The target is a DUF4174 domain-containing protein from Paracoccaceae.

Target sequence, possibly a single domain of the protein: MKFVTSILFTALCATHVVASDADTIFLDVTPSTDIGAYEWQNRVLVVFANSDRDPRLQDQLAMINEEVEALRERDVVVAIDTNPAMKSKLRTTFRPHGFMILLIGKDGHKALRKPFPWDIREISRTIDKMPMRQQEMRQDN

Starting minibinder sequence: SAEKRFEGAVKNFLMFLKGAVDIVKEALEAGESEEEALKKGEENLEENKELIEKPLETILKYLAEQ

Every structure and every effect on binding described here is predicted by computation, not measured.

## Step 1: N44→M

The replacement N44→M, in helix 2 of the binder, is predicted to boost binding over the starting design. The asparagine has no lasting contact with the target, whereas the longer, nonpolar methionine reaches target Q135 and rests against it.

Elsewhere, binder M15 gains contact with target M132, binder L51 meets target D107, and binder E26 forms a salt bridge with target R138. Binder R5 stops packing against target E39, and binder K54 loses its salt bridge to target D107. The benefit may therefore come from both the new contact and a resettling of the interface. This design becomes the baseline, the best so far, on which further replacements are made.

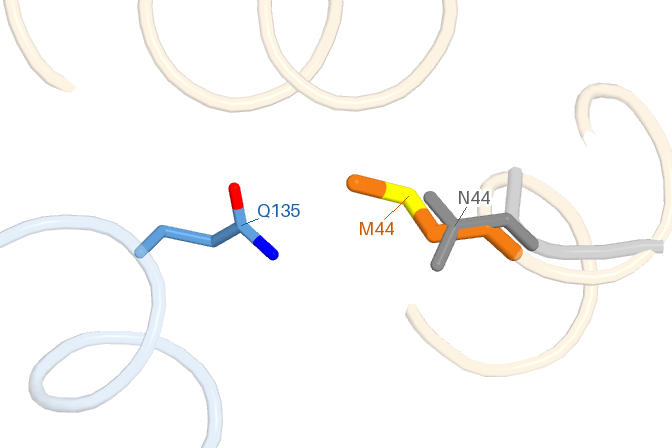
N44→M beside target Q135, with the old binder laid onto the new pose, the old side chain in gray, the new one in orange and the target in blue. Here and below, any dashes link polar atoms that lie close in one sampled model; a bond that most other predictions lack is treated as absent in the text.

## Step 2: K4→R

With K4→R in helix 1, the binder is predicted to bind worse than the baseline. Both lysine and arginine only graze target Q41, and the positive charge is unchanged, yet the binder shifts its position on the target. The local contacts do not explain the loss. K4 stays.

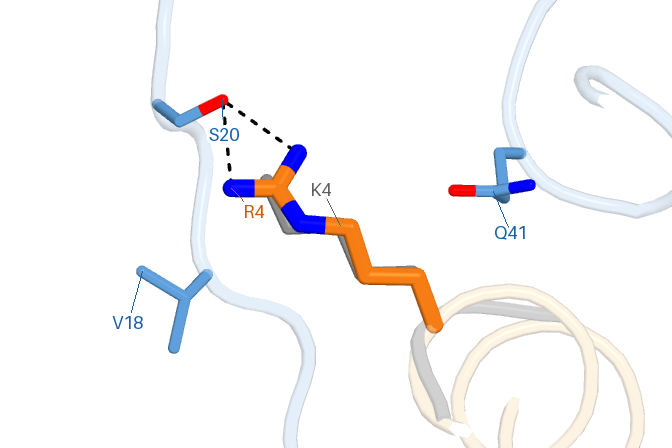
K4→R with target V18, S20 and Q41, the old binder overlaid on the new pose.

## Step 3: I23→R

Predicted affinity is essentially unchanged by I23→R in helix 1. The isoleucine is in marginal contact with target R138, and the arginine, which shares that residue's charge, finds no stable partner. Target M132 meanwhile trades its contact with binder M15 for one with binder L51. Position 23 seems to contribute little in this design, and the baseline keeps isoleucine.

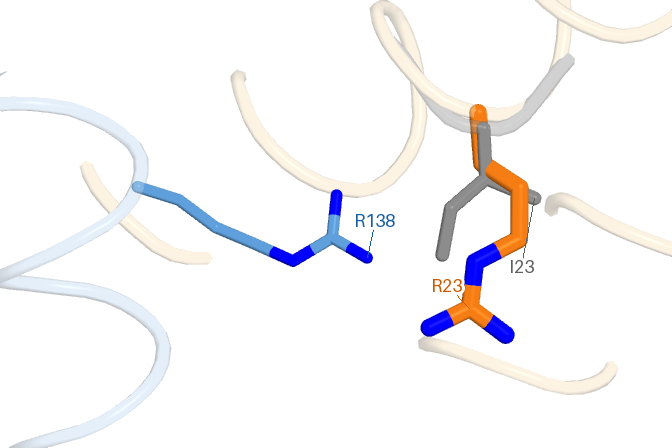
I23→R near target R138.

## Step 4: K54→H

K54→H, in helix 2, is predicted to diminish binding sharply. The lysine lies against target W40 and donates a hydrogen bond to the backbone of target D107. Histidine is shorter, stiffer and mostly uncharged, so it probably cannot serve both roles. The variant cannot be placed reliably on the target, which leaves its own contacts unknown, and it is discarded.

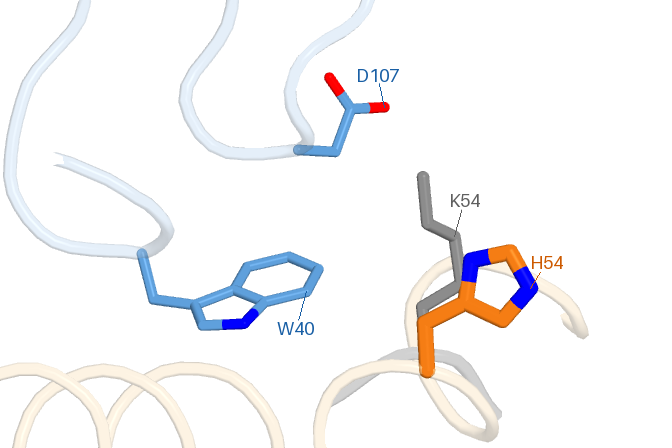
K54→H with target W40 and D107.

## Step 5: L51→M

The helix 2 variant L51→M is expected to be a weaker binder. Leucine sits against target D107 and P131; methionine keeps the first but exchanges the second for target M132, while binder F16 picks up target P131. Since both side chains are hydrophobic, the difference may be one of shape, with branched leucine fitting better than a flexible, unbranched chain. The baseline retains L51.

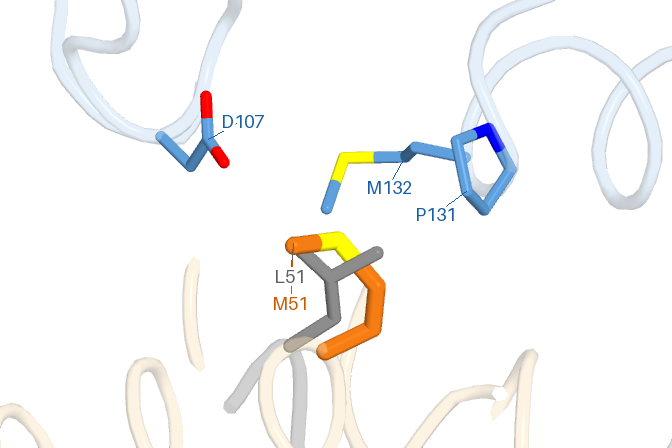
L51→M among target D107, P131 and M132.

## Step 6: M44→S

Predicted affinity decreases with M44→S in helix 2. The small serine does not maintain methionine's contact with target Q135. The contacts that arrived with M44 also disappear: binder M15 with target M132, binder E26 with target R138, and binder L51 with target D107. As both asparagine and serine fare worse here, methionine's reach and nonpolar surface appear to support the wider interface. M44 is kept.

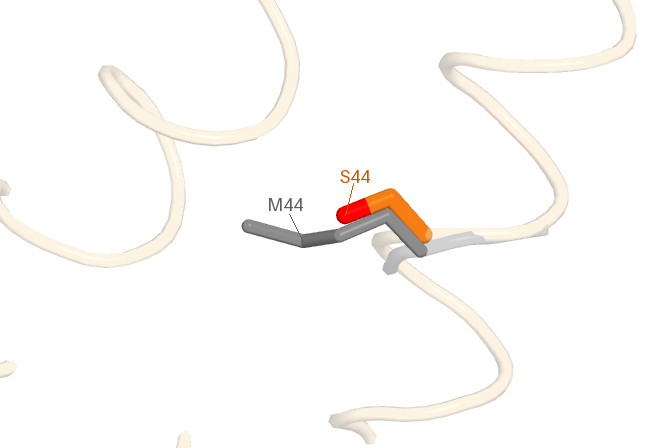
M44→S, with the old binder overlaid on the new pose and no target residue near enough to be drawn.

## Step 7: N12→H

N12→H, in helix 1, is predicted to bind about as well as the baseline. Asparagine hydrogen-bonds to the backbone of target W40 and leans on target M132. Histidine keeps the M132 contact and gives up the backbone bond, instead hydrogen-bonding to target K106 and E136 and lying against K106. The new polar interactions plausibly offset the lost one. With no clear gain, N12 remains.

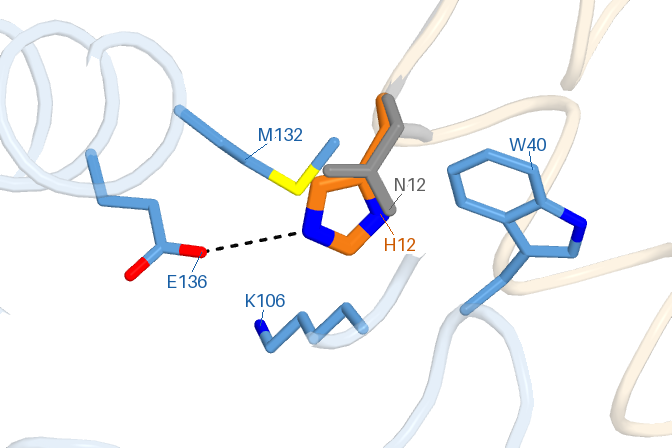
N12→H with target W40, K106, M132 and E136.

## Step 8: L51→Q

The replacement L51→Q in helix 2 is predicted to diminish binding. Glutamine still meets target P131 but loses leucine's contact with target D107. Its polar amide is probably a poorer packing surface, and, like methionine, it lacks leucine's compact hydrocarbon branch. The baseline is unchanged.

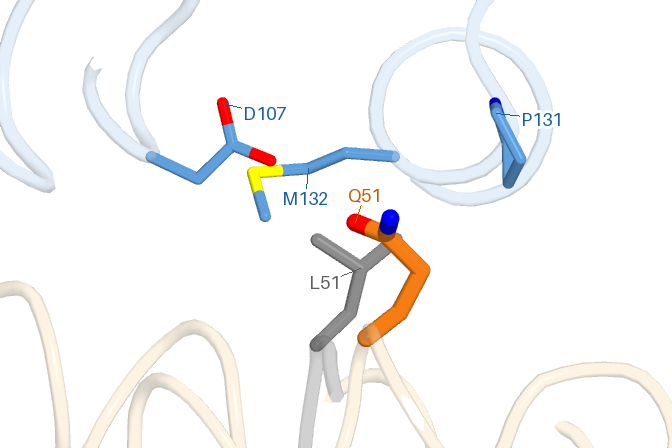
L51→Q beside target D107, P131 and M132.

## Step 9: A9→S

A binder carrying A9→S in helix 1 is predicted to bind worse. Either residue rests against target W40, but with serine the hydrogen bond from binder K54 to the backbone of target D107 is lost. A hydroxyl pressed against tryptophan may also shed water without gaining a partner in return, a cost that alanine's methyl group avoids. A9 stays.

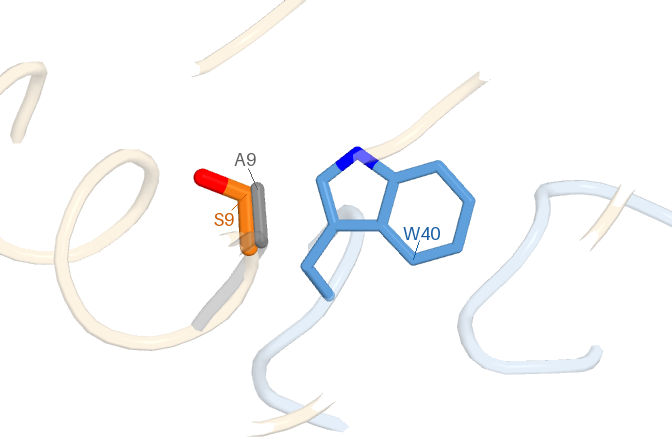
A9→S against target W40.

## Step 10: P55→E

Predicted affinity decreases steeply with P55→E in helix 2. Proline's nonpolar ring contacts target W40, whereas the glutamate variant yields no dependable model of the complex. A likely reason is that a negative charge is costly to bury beside an aromatic ring, although there are no contacts for the variant to confirm this. The replacement is dropped.

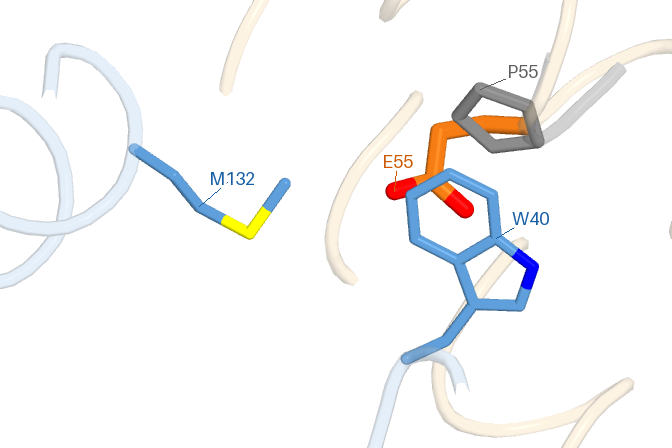
P55→E with target W40 and M132, the variant overlaid on the baseline's pose.

## Step 11: G8→K

The helix 1 variant G8→K is expected to be a much weaker binder. Glycine only skims target W40, and with lysine no trustworthy binding arrangement emerges. The absence of a side chain may be what lets the helix approach the target here, leaving no room for a long, charged residue. A position with little contact is not necessarily free to vary. The baseline keeps G8.

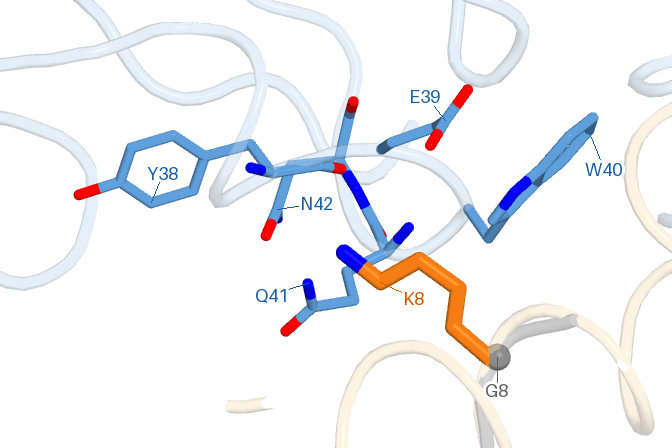
G8→K with target Y38, E39, W40, Q41 and N42, the variant overlaid on the baseline's pose.

## Step 12: S1→F

S1→F, in the loop at the binder's N-terminus, is predicted to bind worse. Serine hardly reaches target A37, and phenylalanine settles against it. However, binder M15 loses target M132, and binder K54 loses its hydrogen bond to the backbone of target D107. Extra packing at the tip of the chain apparently does not repay those losses, so S1 is retained.

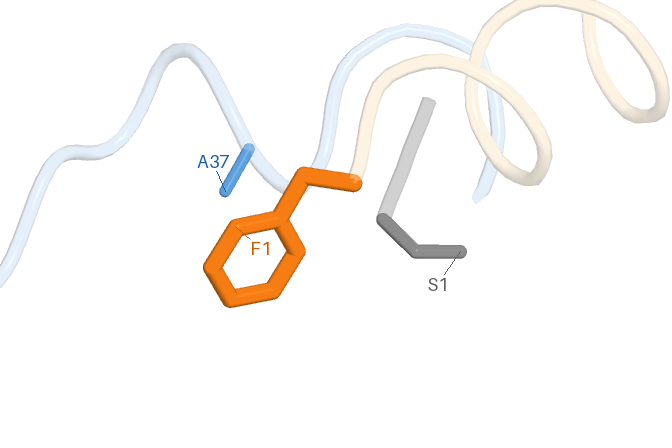
S1→F next to target A37.

## Step 13: R5→S

With R5→S in helix 1, predicted affinity decreases. Arginine lies along target A37 and forms a salt bridge with target E39, while serine only brushes target E39, W40 and Q41. Also lost are binder M15's contact with target M132, binder E26's salt bridge to target R138, and binder K54's hydrogen bond to target D107. Arginine's length and charge probably help to seat the whole binder, and R5 stays.

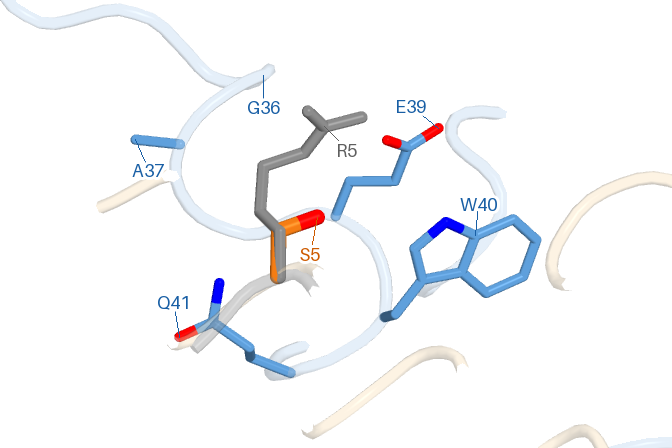
R5→S with target G36, A37, E39, W40 and Q41.

## Step 14: N12→F

N12→F in helix 1 is predicted to diminish binding greatly. The phenyl ring contacts target W40, K106, M132 and E136 but cannot reproduce asparagine's hydrogen bond to the W40 backbone. Binder K54 exchanges its backbone hydrogen bond with target D107 for a salt bridge, and binder M15 loses target M132.

Histidine is tolerated at this position, so a ring as such is unlikely to be the problem. More plausibly, the larger, nonpolar phenylalanine covers polar groups without offering them hydrogen bonds. The baseline keeps N12.

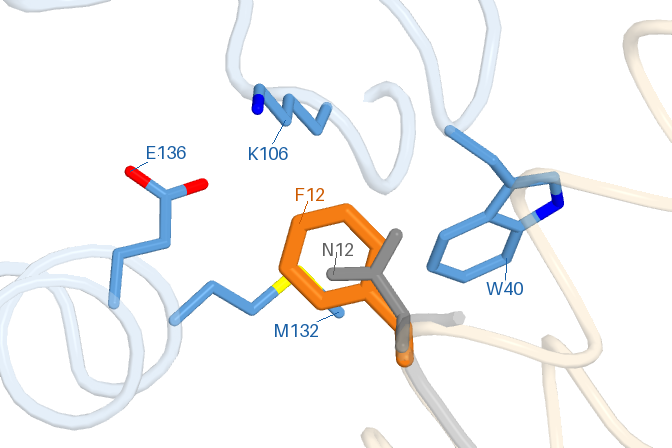
N12→F among target W40, K106, M132 and E136.

## Step 15: R5→Y

The design with R5→Y in helix 1 is predicted to bind far worse. Tyrosine hydrogen-bonds to target E39 and rests against both E39 and target W40, but arginine's salt bridge and its contact with target A37 are gone. Both neutral replacements at this position lose ground, which suggests that the charge matters. Tyrosine's rigid bulk may add a further penalty, though the contacts do not show why it fares worse than serine. R5 is kept.

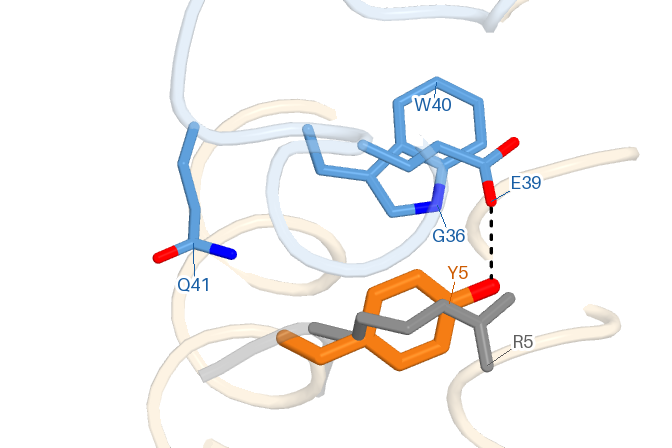
R5→Y with target G36, E39, W40 and Q41, the old binder overlaid on the new pose.

## Step 16: G19→N

Predicted affinity increases with G19→N in helix 1. Glycine has only glancing contact with target Q135 and Q139. Asparagine spans the gap, hydrogen-bonding to both the backbone and the side chain of target Q135 and lying against target R138. A short amide that can both donate and accept hydrogen bonds seems well matched to this polar stretch of target helix.

Binder I23 now packs against target R138, and binder L51 reaches target M132. Binder M15 and F16 both lose target M132, and the M15 backbone loses its hydrogen bond to target Q139, but the gains appear to outweigh these losses. N19 joins M44 in the baseline.

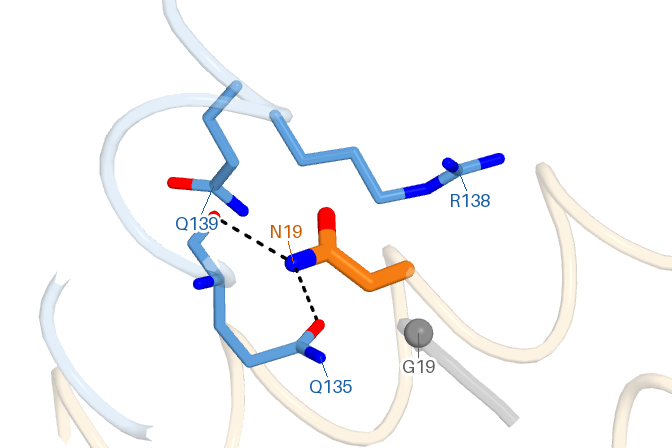
G19→N with target Q135, R138 and Q139.

## Step 17: P55→I

The helix 2 variant P55→I is expected to be a stronger binder than the updated baseline. Isoleucine contacts target W40 as proline does, and binder L51 now touches that tryptophan too. The gain may reflect fuller hydrophobic cover of the ring, or a more regular helix once a backbone NH is restored. Glutamate also restores that NH yet fares far worse on the earlier baseline, so a nonpolar side chain seems to matter. I55 is carried forward.

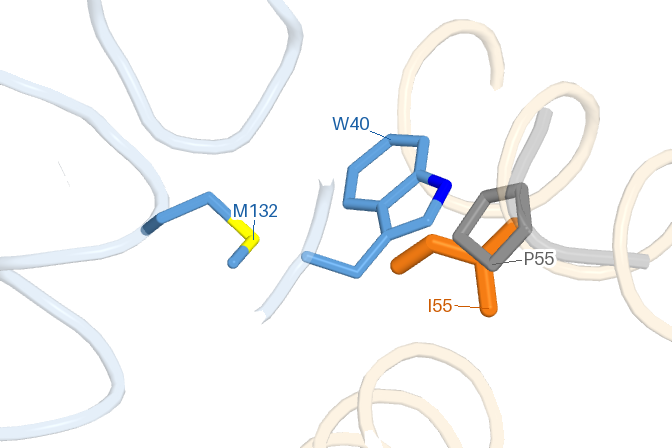
P55→I with target W40 and M132, the old binder overlaid on the new pose.

## The resulting design

The best design overall is G19→N/N44→M/P55→I. It is predicted to bind far better than the starting minibinder, and its interface is modelled with confidence.

Final sequence: SAEKRFEGAVKNFLMFLKNAVDIVKEALEAGESEEEALKKGEEMLEENKELIEKILETILKYLAEQ

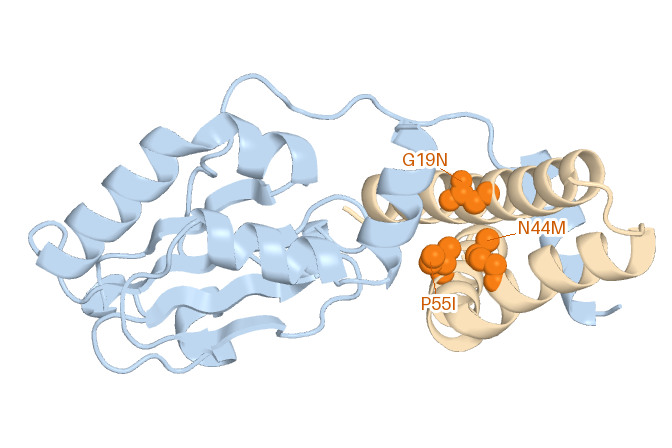
The whole final complex, with the target in pale blue, the binder in pale orange and the side chains of G19→N/N44→M/P55→I as orange spheres.

## What this target wants from a binder

The predictions favor a close, largely nonpolar fit around target W40. Binder A9, L51, K54, I55 and T58 all contact it, with T58 adding a hydrogen bond and binder N12 bonding to its backbone. Among the residues tried on the binder, the preferences are glycine at 8, alanine at 9, leucine at 51, lysine at 54 and isoleucine at 55. Position 12 appears to need hydrogen-bonding ability, which asparagine or histidine supplies. Nearby, target E39 favors the long, positive side chain of binder R5.

Along the target helix from P131 to Q139, the predictions favor side chains that reach Q135: an amide at binder position 19, which in the final model also hydrogen-bonds to target Q139, and methionine at 44. Binder M15, F16 and I23 add packing, and binder E26 pairs with target R138. Binder M15, F16, E26 and T58 are never varied, so their roles rest on modelled contacts alone.

The predictions most strongly disfavor lysine at binder position 8, glutamate at 55, histidine at 54, phenylalanine at 12 and tyrosine at 5. They also count against serine at 5, 9 or 44, glutamine at 51, and even the conservative K4→R and L51→M. Added contact is a poor guide by itself: phenylalanine at 1 or 12 and tyrosine at 5 each make new contacts, yet each disturbs an existing polar interaction and lowers predicted affinity.